# Minibinder variants on the helical face of an Acinetobacter DUF1311 protein

The binder covered a long, mostly helical surface of the DUF1311 domain-containing protein from Acinetobacter. This surface had a nonpolar centre, charged residues along its rims and a tyrosine near each end. The binder was a three-helix minibinder of 70 residues.

Target sequence: MKLNQILVVVFCVVMQQGHAAMPERYLNAVDKISKQYSEQMKTFLRSLNPKQTGFNDAQKAQYCGMIDQYIDHMYAVTEKYRGDLPLSYARLTKQDLIQQVLASKEMQLVKAYNIECTFN

Starting binder sequence: MSEEQERELRYLERAKRKQEREADEIMEEIKKNGPTPESARKMAKAIEDAGGGFPLDLEVGIYRFIRAQQ

Predicted starting complex, target first:
């Protein structure tokens, strides 16, 4: 117990001392994924009929699918770089990401148009 | 967190608050007038202006999650 506890404490201090900031590679990957999602969403939103009052079923599925894919990509990049991240970030689960999306104002807003996404 | 990360978080939080105010305004309009083609276009524009909406919420959440673990 004593030796393992000492090694863990020393390791965490060394990791934090070397990287007080988020690893640049991770942030660049997050930015790339976010930009790809934003361009896909812009293309989708600009394709909508301007006289529509909401989304049809196919459009709802496409909207929710783009967000689901974004969640998957964000979680995958977090898994890829988890060993380089601060300990607090290494505990981020896919369910944590899903809950943040579901709690967003955007999800509340689209609910007024009968859009309720389910993510796994 | 570094000073750069704290400045980025503050920027993201301001952008998120702006998006939330716009969303609330649209929801109030829907309550008053019902859903219309115009309010649907406002919703789409608000999502587009926030960079697709969702990346902003996640990035704020990620940075806040890191801060809360300190």
């Amino acid at each position: 117990m004593k030796l393992n506890q000492i090694l863990v404490v020393v390791f965490c201090v060394v990791m934090q001392q070397g990287h007080a900031a988020m690893p640049e590679r991770y942030l660049n990957a997050v930015d790339k994924i976010s930009k790809q999602y934003s361009e896909q969403m812009k293309t989708f939103l600009r394709s909508l009929n301007p006289k529509q009052t909401g989304f049809n079923d196919a459009q709802k599925a496409q909207y929710c699918g783009m967000i689901d894919q974004y969640i998957d990509h964000m979680y995958a990049v977090t898994e890829k770089y988890r060993g380089d991240l601060p300990l607090s970030y290494a505990r981020l689960t896919k369910q944590d990401l899903i809950q943040q999306v579901l709690a967003s104002k955007e999800m509340q807003l689209v609910k007024a148009y009968n859009i309720e996404c389910t993510f796994n | 967190m570094s000073e750069e990360q704290e400045r980025e978080l503050r920027y993201l939080e301001r952008a998120k608050r702006k998006q939330e105010r716009e969303a609330d305004e649209i929801m109030e309009e829907i309550k008053k007038n019902g859903p219309t083609p115009e309010s649907a276009r406002k919703m789409a524009k608000a999502i587009e202006d926030a960079g697709g909406g969702f990346p902003l919420d996640l990035e704020v959440g990620i940075y806040r999650f890191i801060r809360a673990q300190q």

All structures and binding outcomes here were predicted by computer rather than measured. At each step, a script applied one or more edits to the parent sequence, meaning the best binder up to that point.

## Helix 3 and the nonpolar centre

Step 1 made F65A in helix 3, where the binder's Phe65 only grazed target Tyr89. Taken on its own, the edit appeared to favor binding in the prediction, and it was carried forward. Ala65 rested against target Pro86 and Tyr89, and binder Ile66 also reached Pro86. A methyl group probably let the helix settle closer than the ring had allowed.

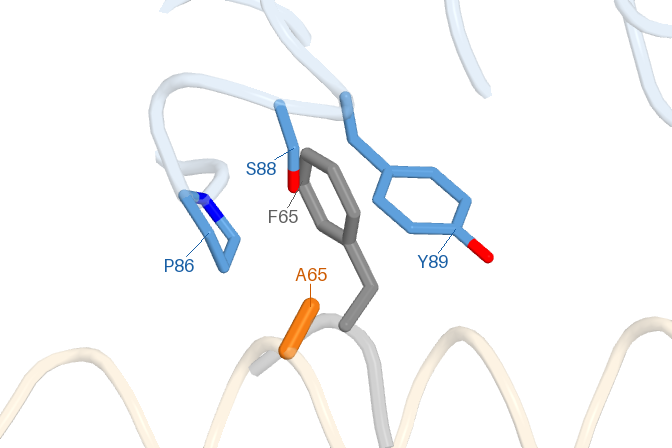
F65A beside target Pro86, Ser88 and Tyr89 (blue), with the old side chain gray, the new one orange and the old binder laid onto the new pose. These views use one predicted model apiece and draw its polar contacts as dashes; only those that persist from model to model count as bonds in the text.

Step 2 combined F54V/I62K/I66V. Binder Phe54 lay among target Tyr37, Ile67, Tyr70, Val101, Ser104, Glu106 and Met107. Binder Ile62 touched target Tyr26, Val30 and Tyr89, while binder Ile66 touched Leu27 and Pro86. The mutant was expected to bind less avidly than the parent sequence and was dropped. The pose shifted: Val54 kept only part of its site, Lys62 had no stable partner, and Val66 met target His19. Putting a charge on a nonpolar patch may have hurt, though no edit was isolated.

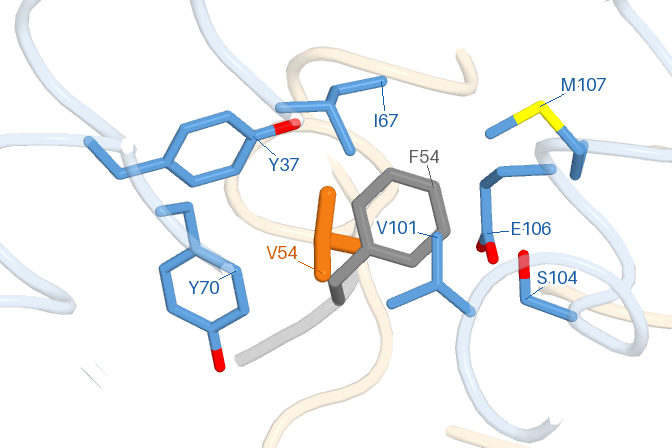
F54V among target residues including Tyr37, Ile67, Tyr70 and Val101.

Step 3 made A40E/F54E/I66V, changing binder Phe54 and Ile66 again along with Ala40, which sat against target Thr53 and Tyr113. The predicted outcome was a greatly destabilized complex, and the set was discarded. No reliable pose emerged, so new contacts could not be read. The cost of burying a carboxylate in the nonpolar centre was one plausible cause.

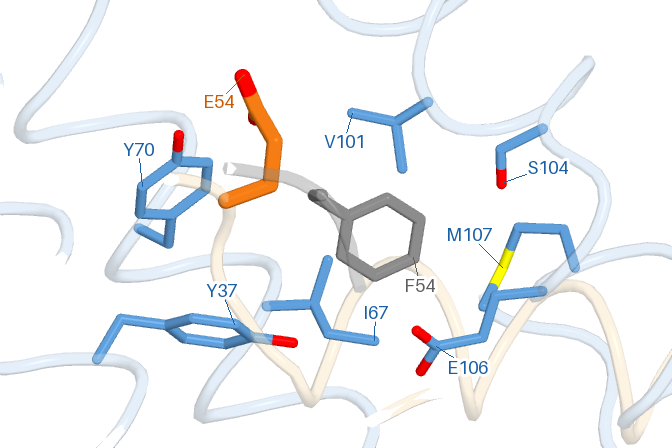
F54E laid onto the earlier design's pose, near target Tyr37, Ile67, Val101 and Glu106.

## The N-terminus and the flanking patches

Step 4 made M1Y at the binder's N-terminus, where Met1 had no lasting target contact. With this edit, recognition was predicted to continue essentially unaltered, and the parent sequence stayed. Tyr1 reached target Met22, while binder Gln5 left target Leu27. A contact from a mobile chain end probably added little.

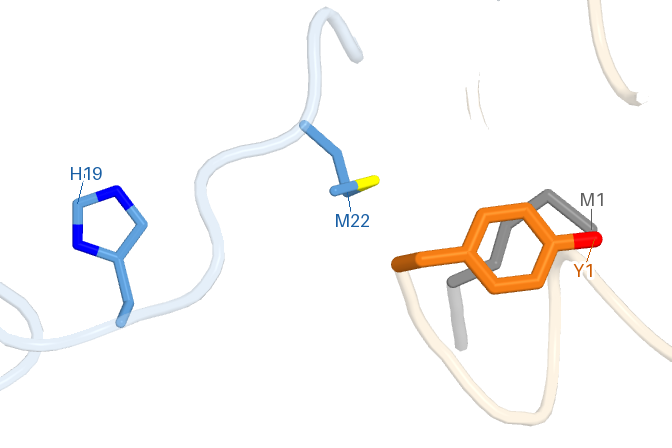
M1Y with target His19 and Met22.

Step 5 tried I62F, replacing the binder isoleucine that lay against target Tyr26, Val30 and Tyr89. By itself, the edit appeared binding-neutral in the model and was not kept. Phe62 retained the tyrosines and added target Leu27, Leu85 and Pro86, but gave up Val30. The patch seemed broad enough to accept a ring without rewarding it.

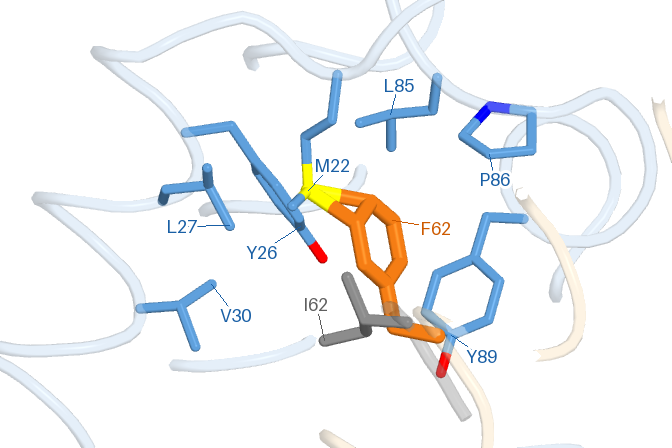
I62F with target Tyr26, Leu27, Val30, Leu85, Pro86 and Tyr89.

Step 6 made E59Q. Binder Glu59 touched target Val30, hydrogen-bonded to Ser34 and lay near the like charge of Asp31. The mutant was expected to bind much as the parent sequence did, and was set aside. Gln59 and binder Tyr63 both hydrogen-bonded to target Asp31, but the Ser34 bond was gone. Relief of repulsion may have been offset by that loss.

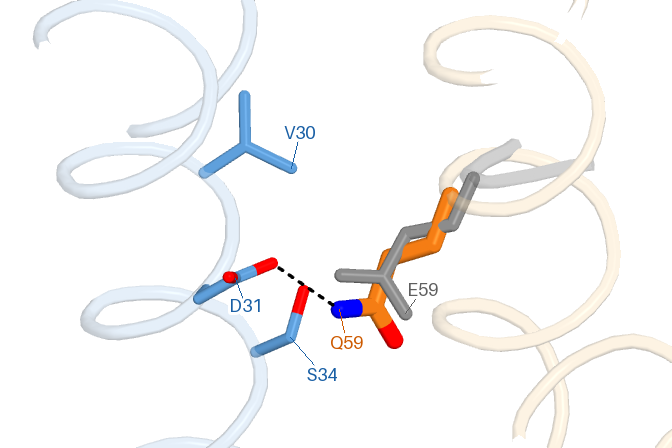
E59Q with target Val30, Asp31 and Ser34.

Step 7 placed one edit in each helix, A23V/A40F/L58Q. Binder Ala23 skimmed target Lys105 and Leu109, Ala40 met target Thr53 and Tyr113, and Leu58 lay on target Tyr70, Leu97 and Gln100. The computed outcome left the stability of the complex about unchanged, and none was retained. In a shifted pose, Val23 engaged both its neighbours and Phe40 spread onto target Leu48, Gln52, Gly54 and Phe55, while Gln58 held no steady contact. Gains and losses in nonpolar packing may have cancelled.

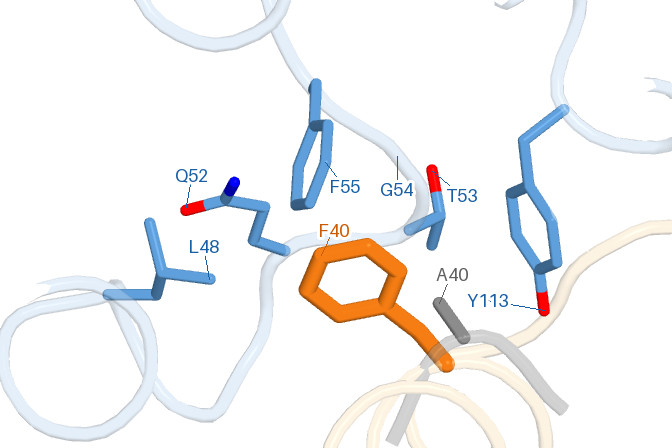
A40F with target Leu48, Gln52, Thr53, Gly54, Phe55 and Tyr113.

Step 8 made I62M, returning to the binder isoleucine beside target Tyr26, Val30 and Tyr89. Recognition was predicted to carry on much as before, so isoleucine remained. Met62 exchanged target Val30 for Leu27 and preserved the backbone hydrogen bond with Tyr89. As with phenylalanine, nonpolar character seemed to matter more than exact shape.

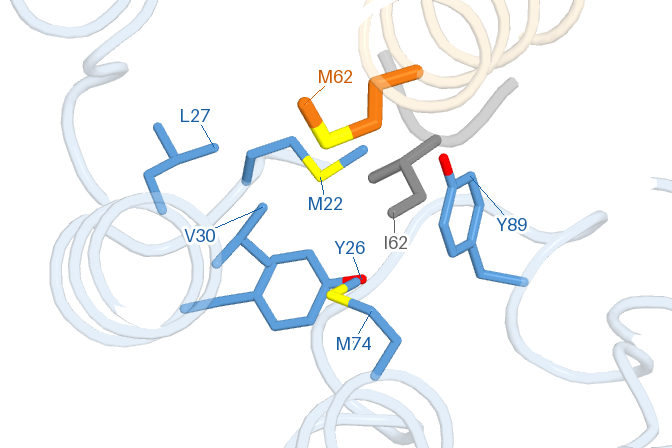
I62M with target Tyr26, Leu27, Val30 and Tyr89.

## Along helix 3, from target Tyr70 to Pro86

Step 9 made F54I at the start of helix 3, where the binder's ring touched target Tyr37, Ile67, Tyr70, Val101, Ser104, Glu106 and Met107. Taken alone, the edit appeared to favor predicted binding strongly, and it entered the parent sequence. Ile54 contacted target Ile67, Tyr70, Val101 and Glu106. Binder Ala23 closed onto target Lys105 and Leu109, although binder Gly52 lost its backbone hydrogen bond to Tyr37.

The shorter contact list did not itself explain so large a gain. Isoleucine may have fitted the site with less strain, letting helix 1 seat more closely. The similar valine had been tried only alongside other edits, so its own effect remained unknown.

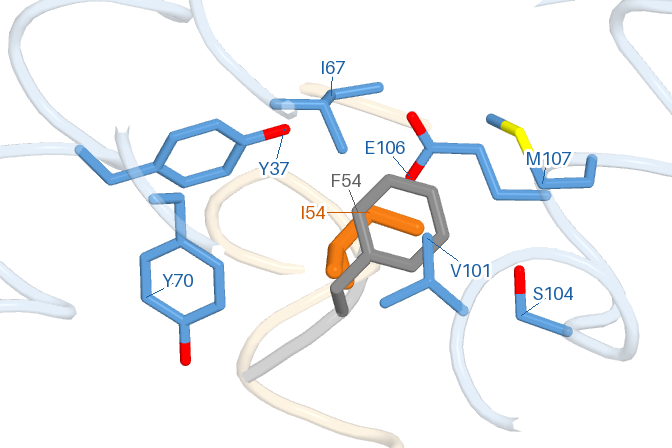
F54I with target Tyr37, Ile67, Tyr70, Val101 and Glu106.

Step 10 made Q69H near the binder's C-terminus, where Gln69 leaned on target Pro86. The mutant was expected to bind about as avidly as the parent sequence and was not adopted. His69 touched the same proline, which binder Ala65 no longer reached. Either polar side chain apparently served at this edge.

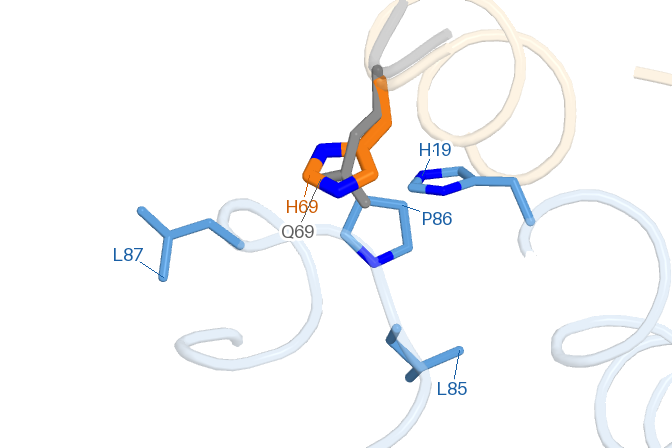
Q69H with target His19, Leu85, Pro86 and Leu87.

Step 11 repeated E59Q, now with Ile54 in the binder. Glu59 still touched target Val30 and hydrogen-bonded to Ser34. The modelled outcome was a complex of similar stability, and glutamate stayed. Gln59 only brushed target Val30, Asp31 and Ser34. Both tests suggested that these polar contacts contributed little overall, perhaps because water competed for them.

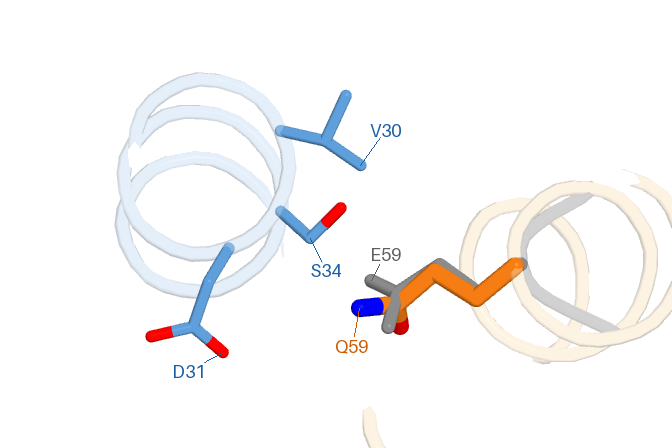
E59Q beside target Val30, Asp31 and Ser34.

Step 12 made A65L, enlarging the binder alanine that rested on target Pro86 and Tyr89. With leucine there, recognition was predicted to deteriorate, and alanine was kept. Leu65 touched only Tyr89. Binder Ile62 lost its backbone hydrogen bond to that tyrosine, and binder Ile66 came away from Pro86. Bulk probably propped the helix off the target, consistent with the earlier comparison of phenylalanine and alanine.

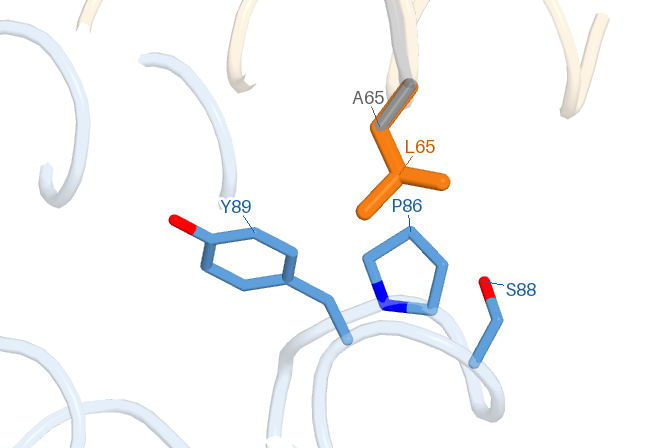
A65L with target Pro86, Ser88 and Tyr89.

## The charged rims and the loop beside target Tyr113

Step 13 made D57Y, where binder Asp57 lay just within reach of target Ser104 and Lys105. On its own, the edit appeared neutral for computed binding and was left out. Tyr57 settled against Ser104, and binder Gln19 gained a hydrogen bond to target Glu106. A small polar partner probably offered the ring little surface to bury.

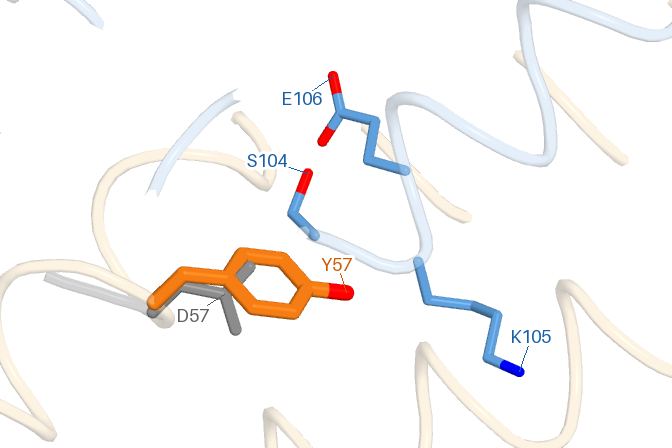
D57Y with target Ser104, Lys105 and Glu106.

Step 14 combined T36Y/D57N/A65F. Binder Thr36, in the loop after helix 1, grazed target Thr53; Asp57 skimmed target Ser104 and Lys105; and Ala65 sat on target Pro86 and Tyr89. The mutant was expected to bind far less avidly than the parent sequence and was rejected. Tyr36 reached target Ala112 and Tyr113, Asn57 remained marginal, and Phe65 added target Ser88. Binder Ser39 lost its hydrogen bond to Tyr113. Renewed bulk at position 65 fitted the earlier results as a cause, although the other edits may have contributed.

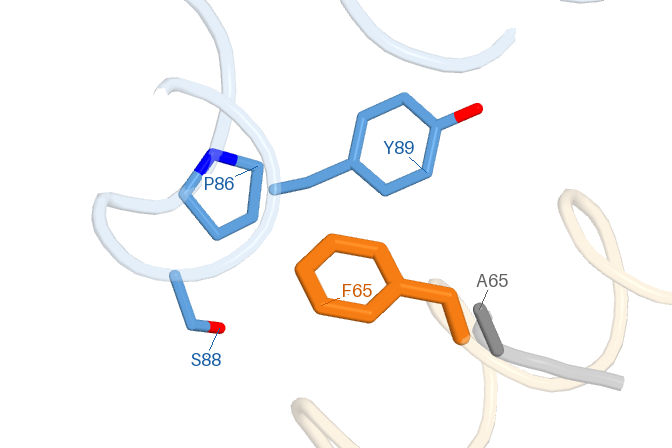
A65F with target Pro86, Ser88 and Tyr89.

Step 15 combined E8R/Q19F/T36S. In binder helix 1, Glu8 had no regular partner and Gln19 made only glancing contact with target Lys105 and Glu106, as the loop's Thr36 did with target Thr53. The predicted outcome was a more stable complex, and all three edits were carried forward. Arg8 formed a salt bridge with target Asp31, Phe19 lay against Lys105 and Glu106, and Ser36 made a backbone hydrogen bond with target Tyr113. Charge pairing, cover for the lysine's aliphatic stem and a better seated loop were all plausible, but their shares could not be separated.

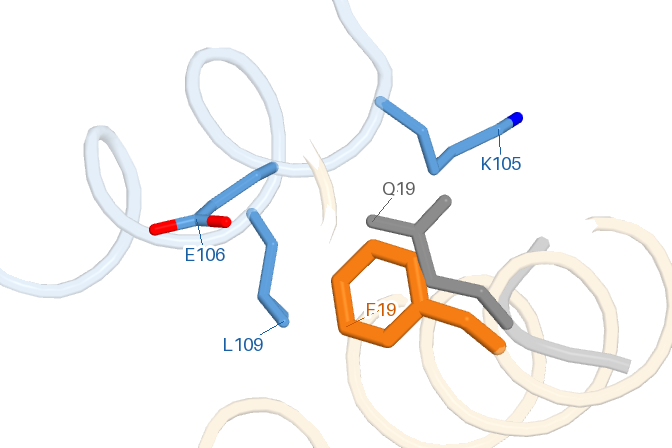
Q19F with target Lys105, Glu106 and Leu109.

Step 16 made Q5K/P35L/S39T. Binder Gln5 touched target Leu27, while Pro35 rested on target Tyr113 and Ser39 hydrogen-bonded to it. With these edits, recognition was predicted to remain about the same, and the parent sequence stood. Lys5 added a salt bridge to target Asp31, a hydrogen bond to Asn28 and contact with Glu24. Binder Leu35 and Thr39 both held Tyr113. Since Arg8 already paired with Asp31 in the parent sequence, a second cation may have been redundant.

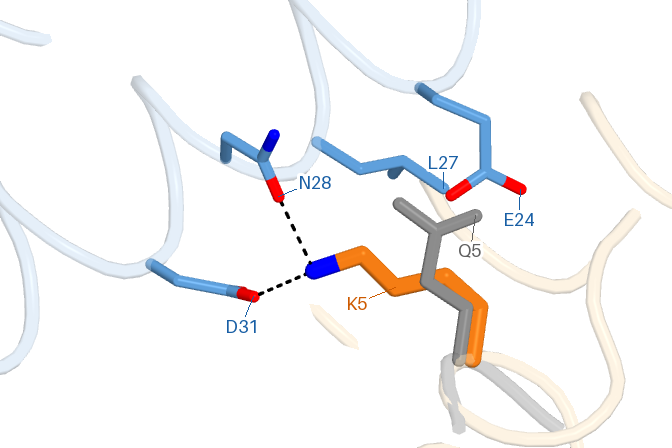
Q5K with target Glu24, Leu27, Asn28 and Asp31.

Step 17 made I30V late in helix 1, where binder Ile30 touched target Ala112 and Tyr113. In isolation, the edit appeared binding-neutral in the prediction and was not taken up. Val30 kept Tyr113 but lost Ala112, while binder Pro35 and Pro37 reached target Thr53 and Lys51, respectively. Small adjustments nearby may have made up for the missing methyl group.

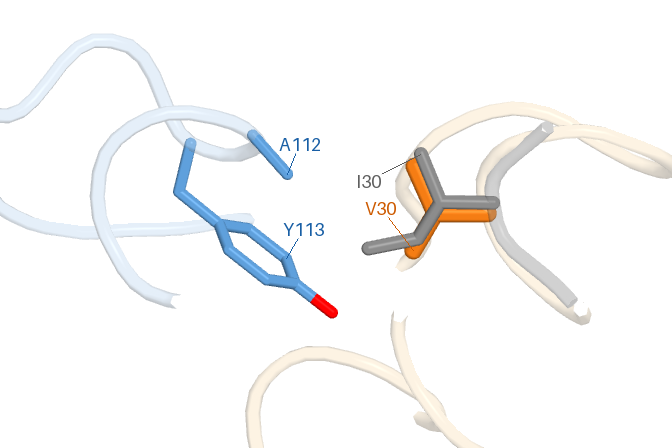
I30V with target Ala112 and Tyr113.

## The whole interface

The best design overall came from step 15 and carried E8R/Q19F/T36S/F54I/F65A. Its predicted binding ranked far above that of the start, and its interface was modelled with confidence.

Final binder sequence: MSEEQERRLRYLERAKRKFEREADEIMEEIKKNGPSPESARKMAKAIEDAGGGIPLDLEVGIYRAIRAQQ

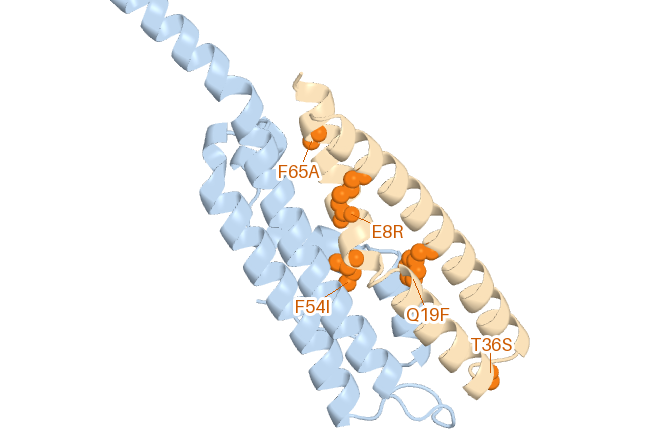
The whole final complex, with the target pale blue, the binder pale orange and the side chains that differ from the start as orange spheres.

The predictions favored a closely fitting nonpolar face on helix 3. The clearest preferences were isoleucine at binder position 54, against target Ile67, Tyr70 and Val101, and alanine at position 65, beside target Tyr89. Position 62 accepted isoleucine, methionine or phenylalanine. Around the rim, binder Arg8, Phe19 and Ser36 were favored as a set, facing target Asp31, Lys105 and Tyr113, respectively.

The modelled interface also rested on binder Met27, Met43 and Ile47, and on salt bridges from binder Asp24 to target Lys105 and from binder Glu48 to target Arg46, though none of these positions was varied. Extra contacts from binder positions 1, 5 and 57 brought no evident gain. The predictions argued against bulk at position 65 and, less certainly because those edits came in groups, against a charge at position 54 or 62.